# A nanobody against a Lactococcus bacteriocin immunity protein

The target was a bacteriocin immunity protein from Lactococcus, of the kind that protects a bacterium from its own antimicrobial peptide. The site was a largely helical surface, with acidic side chains lying beside aromatic and aliphatic ones.

Target sequence: MMGEKQVFNKQKTNDFKDLEREVLSELKDIIENSVTTNFEKEKVSIAVDLIEKGVSLSNVLRRLQITFVGKTQSPALKIFNKKISHYLRESQIFGTAFMGSTTSL

Starting nanobody: EVQLVESGGGLVKPGGSLRLSCAASGFTFYGYIMAWFRQAPGKEREFVSKILLFGTTVYADSVKGRFTISRDNAKNSLYLQMNSLRAEDTAVYYCARFDGSYDNDIPIWGQGTLVTVSS

Structure prediction before any mutation:
């Protein structure tokens, strides 16, 4: 049974880096989108900067979502945050240990 | 229960084409990285292709230009179009689900579908 669940370690680091690049591309596209508000551009730009400086992807994305709790979002940001919320739900068990350090952007 | 069921494998001549399908159930399909891996007899399972959360695709060098991964989120299905098949593409092909977690990302595997490329 152990052999059926062997972890493919050589793929994990590449998958994370590929996801980070995809997310950065999506966030940069949101900044350039004509429907994105000035407030949204400010907060998404902070998120991009933090990711590029090496802050963990899940930390930045959780903080971006907290920033917009209870706020109306442009269509582009809303679609992005909806997809990301599912990804963060899977990793939120690992992120529960960091709940006390998570703040808005 | 999470399930991945591959289909579409078979016997094909070199230069031929096949389309593999993977039916997913038991989870929110659009929120996961999905991938194809393959395992030839006597070899380690190897990466073929993946499709990320926003549709970005990545291919192993050995299949670039010949294989195309796609997903249909409305049908909870993953596909692999394989063209210009070669004998070295003979393998069991596996659908896999990944969440992109840096640590402890254990994939969920399907049972596999056999592709045989032979004269």
């Amino acid at each position: 049974m152990m052999g059926e669940k062997q972890v493919f370690n050589k793929q994990k680091t590449n998958d994370f880096k590929d996801l980070e690049r995809e997310v950065l591309s999506e966030l940069k596209d949101i900044i350039e989108n004509s429907v994105t508000t000035n407030f949204e551009k400010e907060k998404v730009s902070i998120a991009v900067d933090l990711i590029e400086k090496g802050v963990s992807l899940s930390n930045v994305l959780r903080r971006l979502q907290i920033t917009f709790v209870g706020k109306t979002q442009s269509p582009a940001l809303k679609i992005f945050n909806k997809k990301i919320s599912h990804y963060l739900r899977e990793s939120q068990i690992f992120g529960t240990a960091f709940m006390g350090s998570t703040t808005s952007l | 229960e999470v399930q991945l069921v591959e289909s579409g494998g078979g016997l094909v001549k070199p230069g031929g084409s096949l389309r593999l399908s993977c039916a997913a159930s038991g989870f929110t399909f659009y929120g996961y990285i999905m991938a194809w891996f393959r395992q030839a007899p006597g070899k380690e399972r190897e990466f073929v292709s993946k499709i990320l959360l926003f549709g970005t695709t990545v291919y192993a060098d050995s299949v670039k230009g010949r294989f195309t991964i796609s997903r249909d989120n409305a049908k909870n299905s993953l596909y692999l179009q394989m063209n210009s098949l070669r004998a070295e593409d003979t393998a069991v092909y596996y659908c896999a689900r990944f969440d992109g977690s840096y640590d402890n990302d254990i994939p969920i595997w399907g049972q596999g579908t056999l592709v045989t490329v032979s004269s």

All structures and binding effects here were computed, and would need experiments to confirm them. Numbering runs sequentially along each chain and follows no antibody scheme. Each mutant was made from the current lead, the best design to that point, and compared with it.

## The acidic face and the binder's CDR3

L52Y replaced a CDR2 leucine that rested against the target's Asp18 and Glu22. Predicted binding moved sharply downward. No reliable bound arrangement emerged, perhaps because tyrosine's ring was too large to fit against the helix.

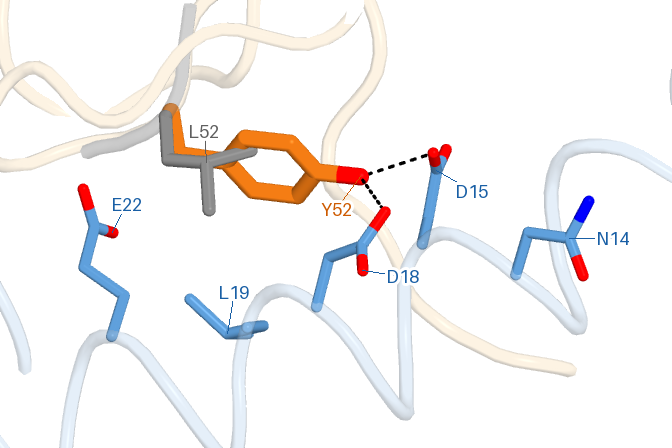
L52Y near target Asp18 and Glu22, with the old side chain in gray, the new one in orange and target residues in blue. Each close-up shows one of several predicted models, with close polar atoms joined by dashes; the description keeps to bonds found in a majority of the models.

Y102Q changed a CDR3 tyrosine that lay against the target's Phe16. With this swap, predicted binding improved, and the mutant became the current lead. Gln102 kept the Phe16 contact, while the binder's Phe98 gained one with target Phe8. The slimmer side chain may have let the loop settle more comfortably.

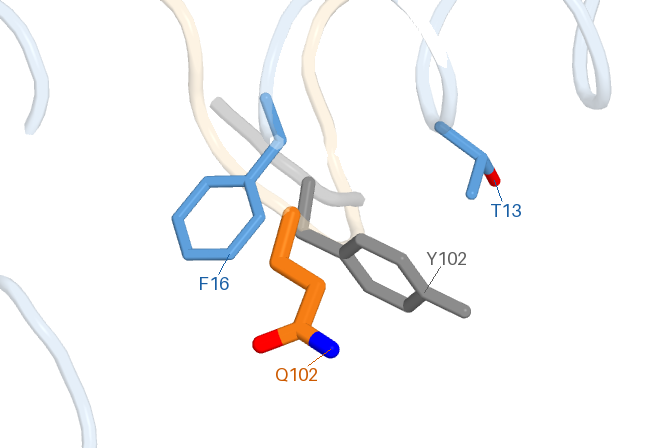
Y102Q beside target Thr13 and Phe16.

K50F exchanged a CDR2 lysine that formed salt bridges with the target's Asp15 and Asp18. There was reason to expect much weaker binding. The mutant could not be placed with confidence, plausibly because a neutral ring left those carboxylates without their positive partner.

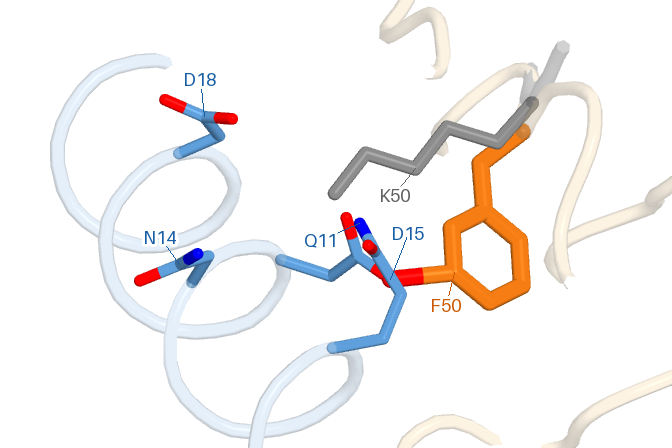
K50F facing target Asp15 and Asp18.

D103E lengthened a CDR3 aspartate that had no consistent contact with the target. Modelled binding was essentially preserved, and the current lead kept its aspartate. Glutamate found no lasting partner either, so an extra methylene with the same charge probably mattered little.

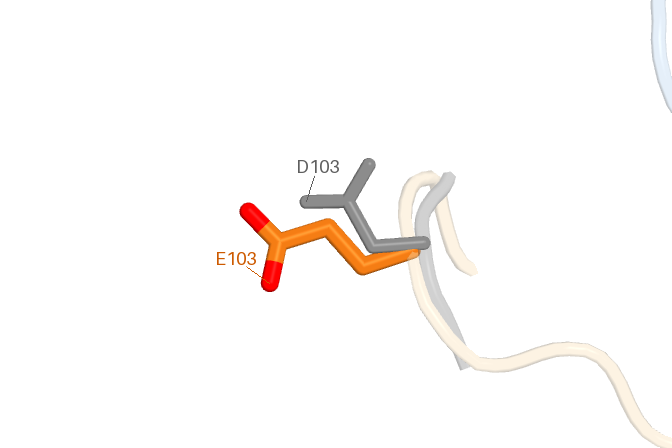
D103E, with no target residue near enough to be drawn.

## The CDR2 turn and its flanks

L53D put a carboxylate in place of a leucine that contacted the target's Leu19 and Tyr87 and hydrogen-bonded through its backbone to Glu22. The prediction was a large regression from the current lead. No dependable complex was obtained. Aspartate would probably both forfeit the nonpolar packing and repel Glu22.

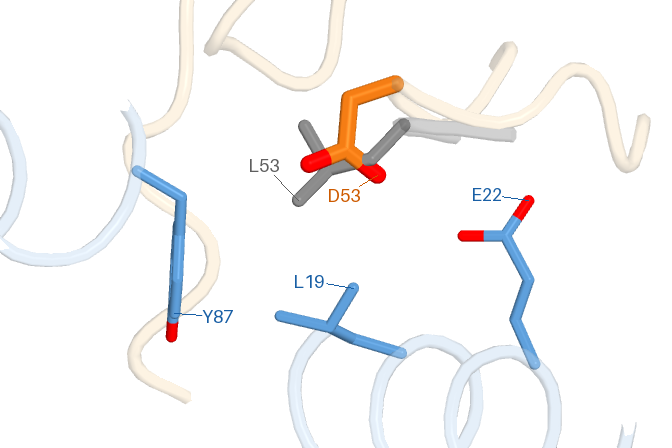
L53D laid onto the earlier design's pose, with target Leu19, Glu22 and Tyr87.

D105K reversed the charge of a CDR3 aspartate that leaned on the target's Lys12 and sat close to its Asp15. The mutant was classed as reducing predicted affinity. Lys105 only grazed target Phe8 and Lys12. Any relief from repulsion by Asp15 was presumably outweighed by setting one lysine beside another.

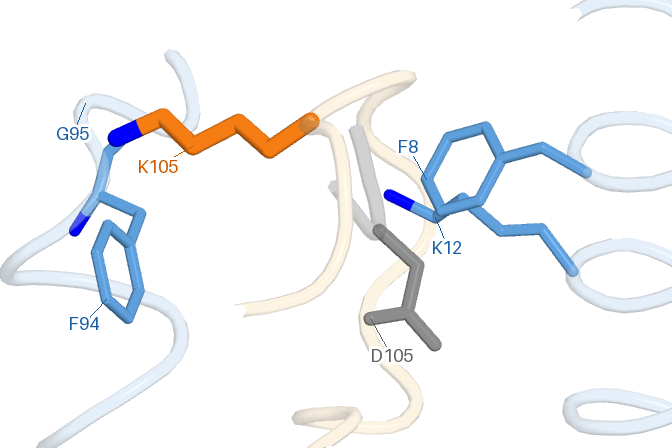
D105K near target Phe8 and Lys12, with the old binder laid onto the new pose.

L52M put a longer, unbranched side chain where leucine met the target's Asp18 and Glu22. The direction for computed binding was downward. Methionine kept those contacts and added target Leu19, but the binder's Phe98 came away from Phe8. The extra reach may have disturbed how the rest of the nanobody sat.

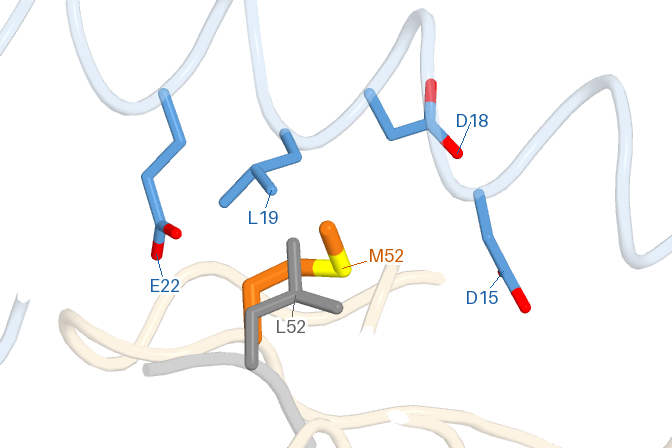
L52M against target Asp18, Leu19 and Glu22.

F54I replaced a CDR2 phenylalanine lodged among the target's Glu22, Glu26, Phe80, Lys83 and Ile84, with a backbone hydrogen bond to Glu22. Here predicted binding suffered badly. The model gave no trustworthy placement, and a shorter, beta-branched side chain probably could not fill the space as the flat ring had.

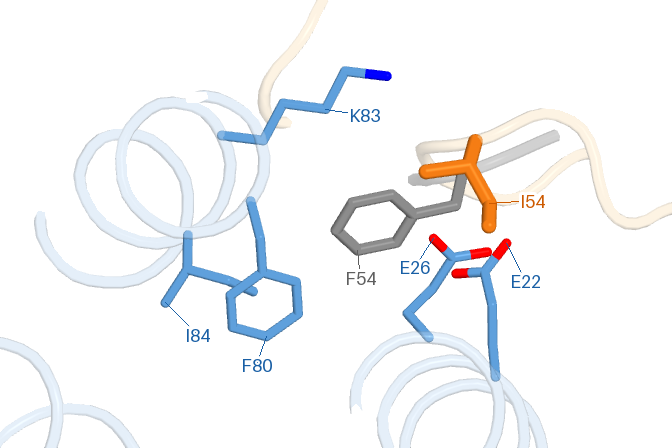
F54I laid onto the earlier design's pose, among target Glu22, Glu26, Phe80, Lys83 and Ile84.

## CDR1 and CDR2, from the target's His86 to Glu22

Y30D changed a CDR1 tyrosine that touched the target's Lys83 and His86 and hydrogen-bonded to the histidine. Stronger binding was expected, and this mutant, which also carried Y102Q, became the current lead. Asp30 kept the contact and hydrogen bond with His86, while the binder's Lys50 lost its packing against Asp15 but retained the salt bridge. A carboxylate may have suited the basic surroundings, though the contacts alone did not explain the gain.

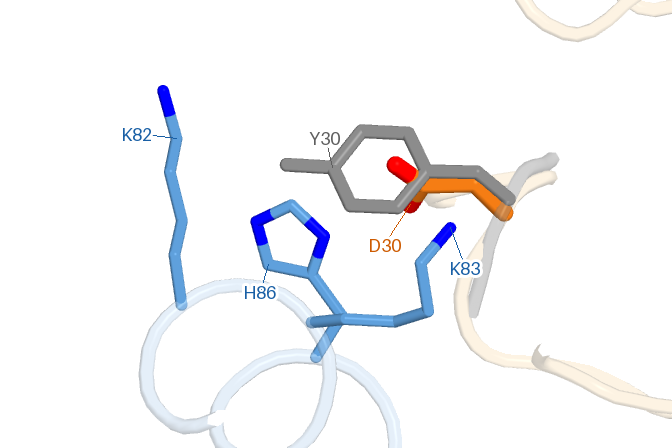
Y30D beside target Lys82, Lys83 and His86.

L52V shortened the binder's leucine that lay across target Asp18 and Glu22. Predicted binding was impaired. Valine touched Leu19 and Glu22 but no longer Asp18. Taken with tyrosine and methionine, this suggested that the position depended on leucine's particular shape more than on hydrophobicity alone.

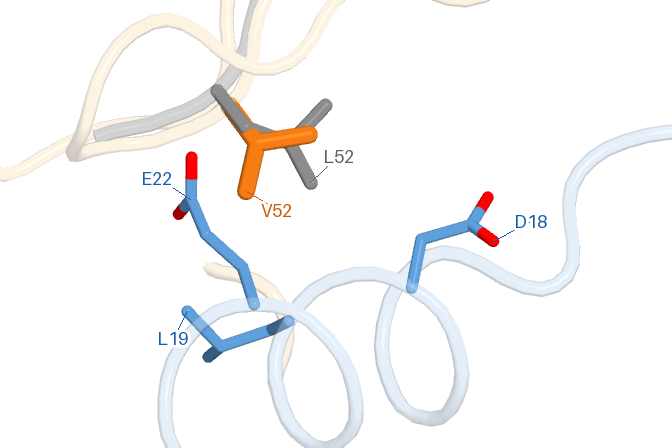
L52V with target Asp18, Leu19 and Glu22.

G31N added a side chain to a CDR1 glycine that just brushed the target's His86 and Tyr87. It was computed to be a step back from the current lead. Asn31 rested on His86, the nanobody shifted, and its Asp30 traded the His86 hydrogen bond for a backbone one to Lys83. There may have been too little room for asparagine in the earlier arrangement.

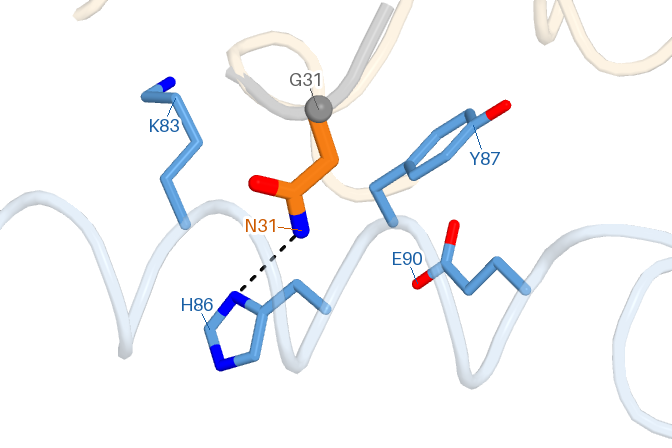
G31N near target Lys83, His86, Tyr87 and Glu90.

F54Y added a hydroxyl to the binder's ring between target Glu22 and Glu26 on one side and Phe80, Lys83 and Ile84 on the other. The model classed it as strongly affinity-reducing. No convincing bound structure remained to inspect. Burying a hydroxyl may have been costly, and together with isoleucine the result pointed to a pocket closely matched to phenylalanine.

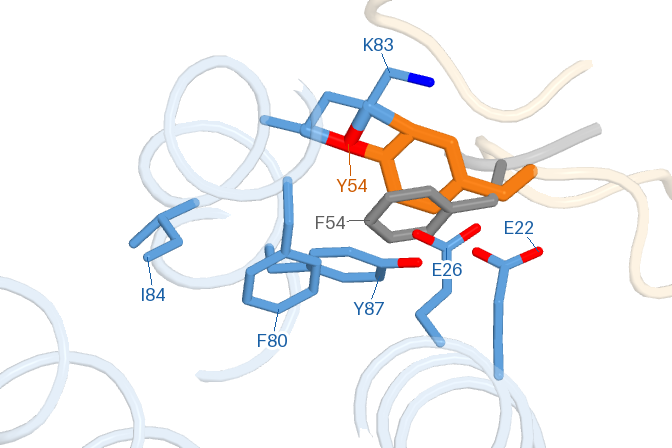
F54Y among target Glu22, Glu26, Phe80, Lys83 and Ile84.

L53K put a positive charge where leucine covered the target's Leu19 and Tyr87, with backbone hydrogen bonds to Glu22 and Lys83. Predicted binding went steeply down. The nanobody's position on the target became uncertain. Since aspartate had fared similarly, the likely problem was charge of either sign on a nonpolar patch.

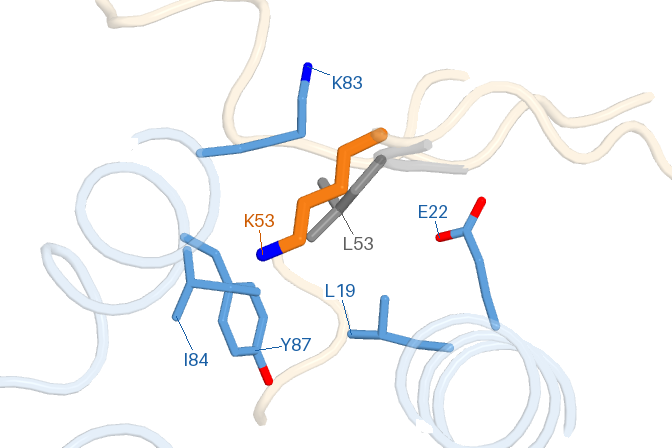
L53K laid onto the earlier design's pose, with target Leu19, Glu22, Lys83 and Tyr87.

## CDR3 beside the target's Phe16 and Tyr87

S101A removed the hydroxyl from a CDR3 serine in faint contact with the target's Lys12, Phe16 and Tyr87. On this swap, modelled binding suffered. Ala101 met target Ser91, the binder's Asp99 reached Phe94, and its Gly100 made a backbone hydrogen bond to Tyr87. However, Asp30 in CDR1 lost its hydrogen bond to target His86, which may have offset those additions.

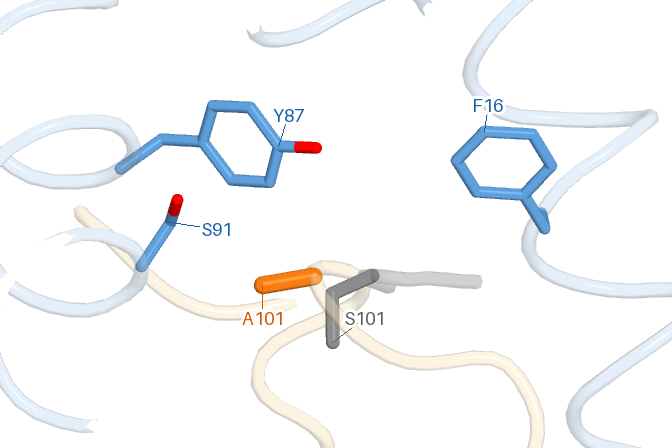
S101A near target Phe16, Tyr87 and Ser91.

S101W put a large indole in place of the same lightly engaged serine. There were grounds to expect weaker binding. Tryptophan reached the target's Phe16, Leu19, Leu57, Ser58, Leu61, Ile84, Tyr87 and Leu88, and the binder's Ile33 gained contact with Leu19. But the nanobody moved: its Asp30 lost the His86 hydrogen bond, its Gln102 left Phe16, and its Asp105 drew away from the like-charged Asp15. The displacement apparently cost more than the hydrophobic burial returned.

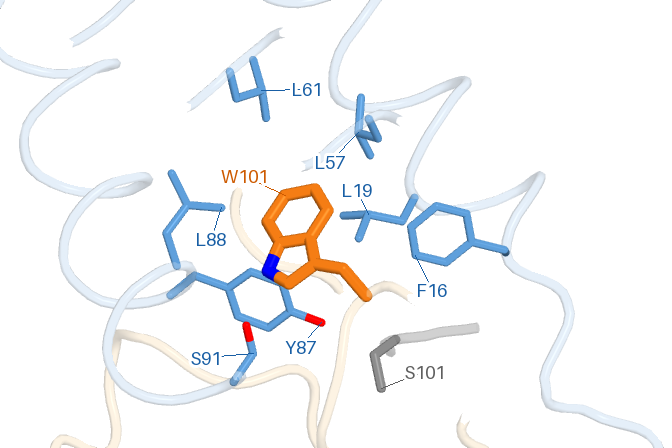
S101W among target Phe16, Leu19, Leu57, Leu61, Tyr87 and Leu88.

S101P constrained the backbone at that serine, which had skimmed target Lys12, Phe16 and Tyr87. Computed binding was severely impaired. Proline lay against Phe16 and Tyr87, and the binder's Asp103 gained a backbone hydrogen bond to Lys12, while its Gln102 parted from Phe16 and its Asp105 from Asp15. All the replacements here added contacts yet fared worse, suggesting that serine supported a useful loop shape, which proline disturbed most.

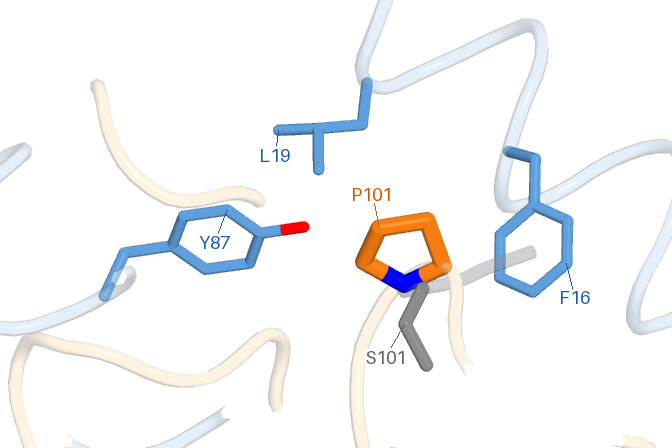
S101P beside target Phe16, Leu19 and Tyr87.

## The whole interface

The best design carried Y30D and Y102Q. It was predicted to bind far better than the starting nanobody, with moderate confidence in the modelled interface.

Final nanobody: EVQLVESGGGLVKPGGSLRLSCAASGFTFDGYIMAWFRQAPGKEREFVSKILLFGTTVYADSVKGRFTISRDNAKNSLYLQMNSLRAEDTAVYYCARFDGSQDNDIPIWGQGTLVTVSS

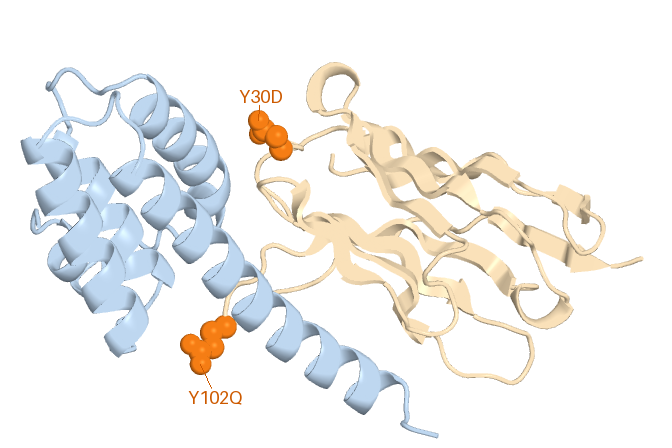
The final complex, with the target pale blue, the binder pale orange and the side chains changed by Y30D and Y102Q as orange spheres.

The predictions favored an interface built on the binder's CDR2. That meant positive Lys50 against target Asp15 and Asp18, Leu52 fitted to Asp18 and Glu22, nonpolar Leu53 over Leu19 and Tyr87, and the plain ring of Phe54 beside Phe80 and Ile84. The backbone from Leu53 to Thr56 held the target's Glu22 through hydrogen bonds.

Around that core, they favored small or polar binder residues: Asp30 at target His86, glycine at 31, serine at 101, Gln102 on target Phe16 and Asp105 by target Lys12. They argued against an aromatic in place of Lys50, reshaping positions 52 or 54, charging position 53, reversing the charge at 105, and adding contacts at the expense of those already made.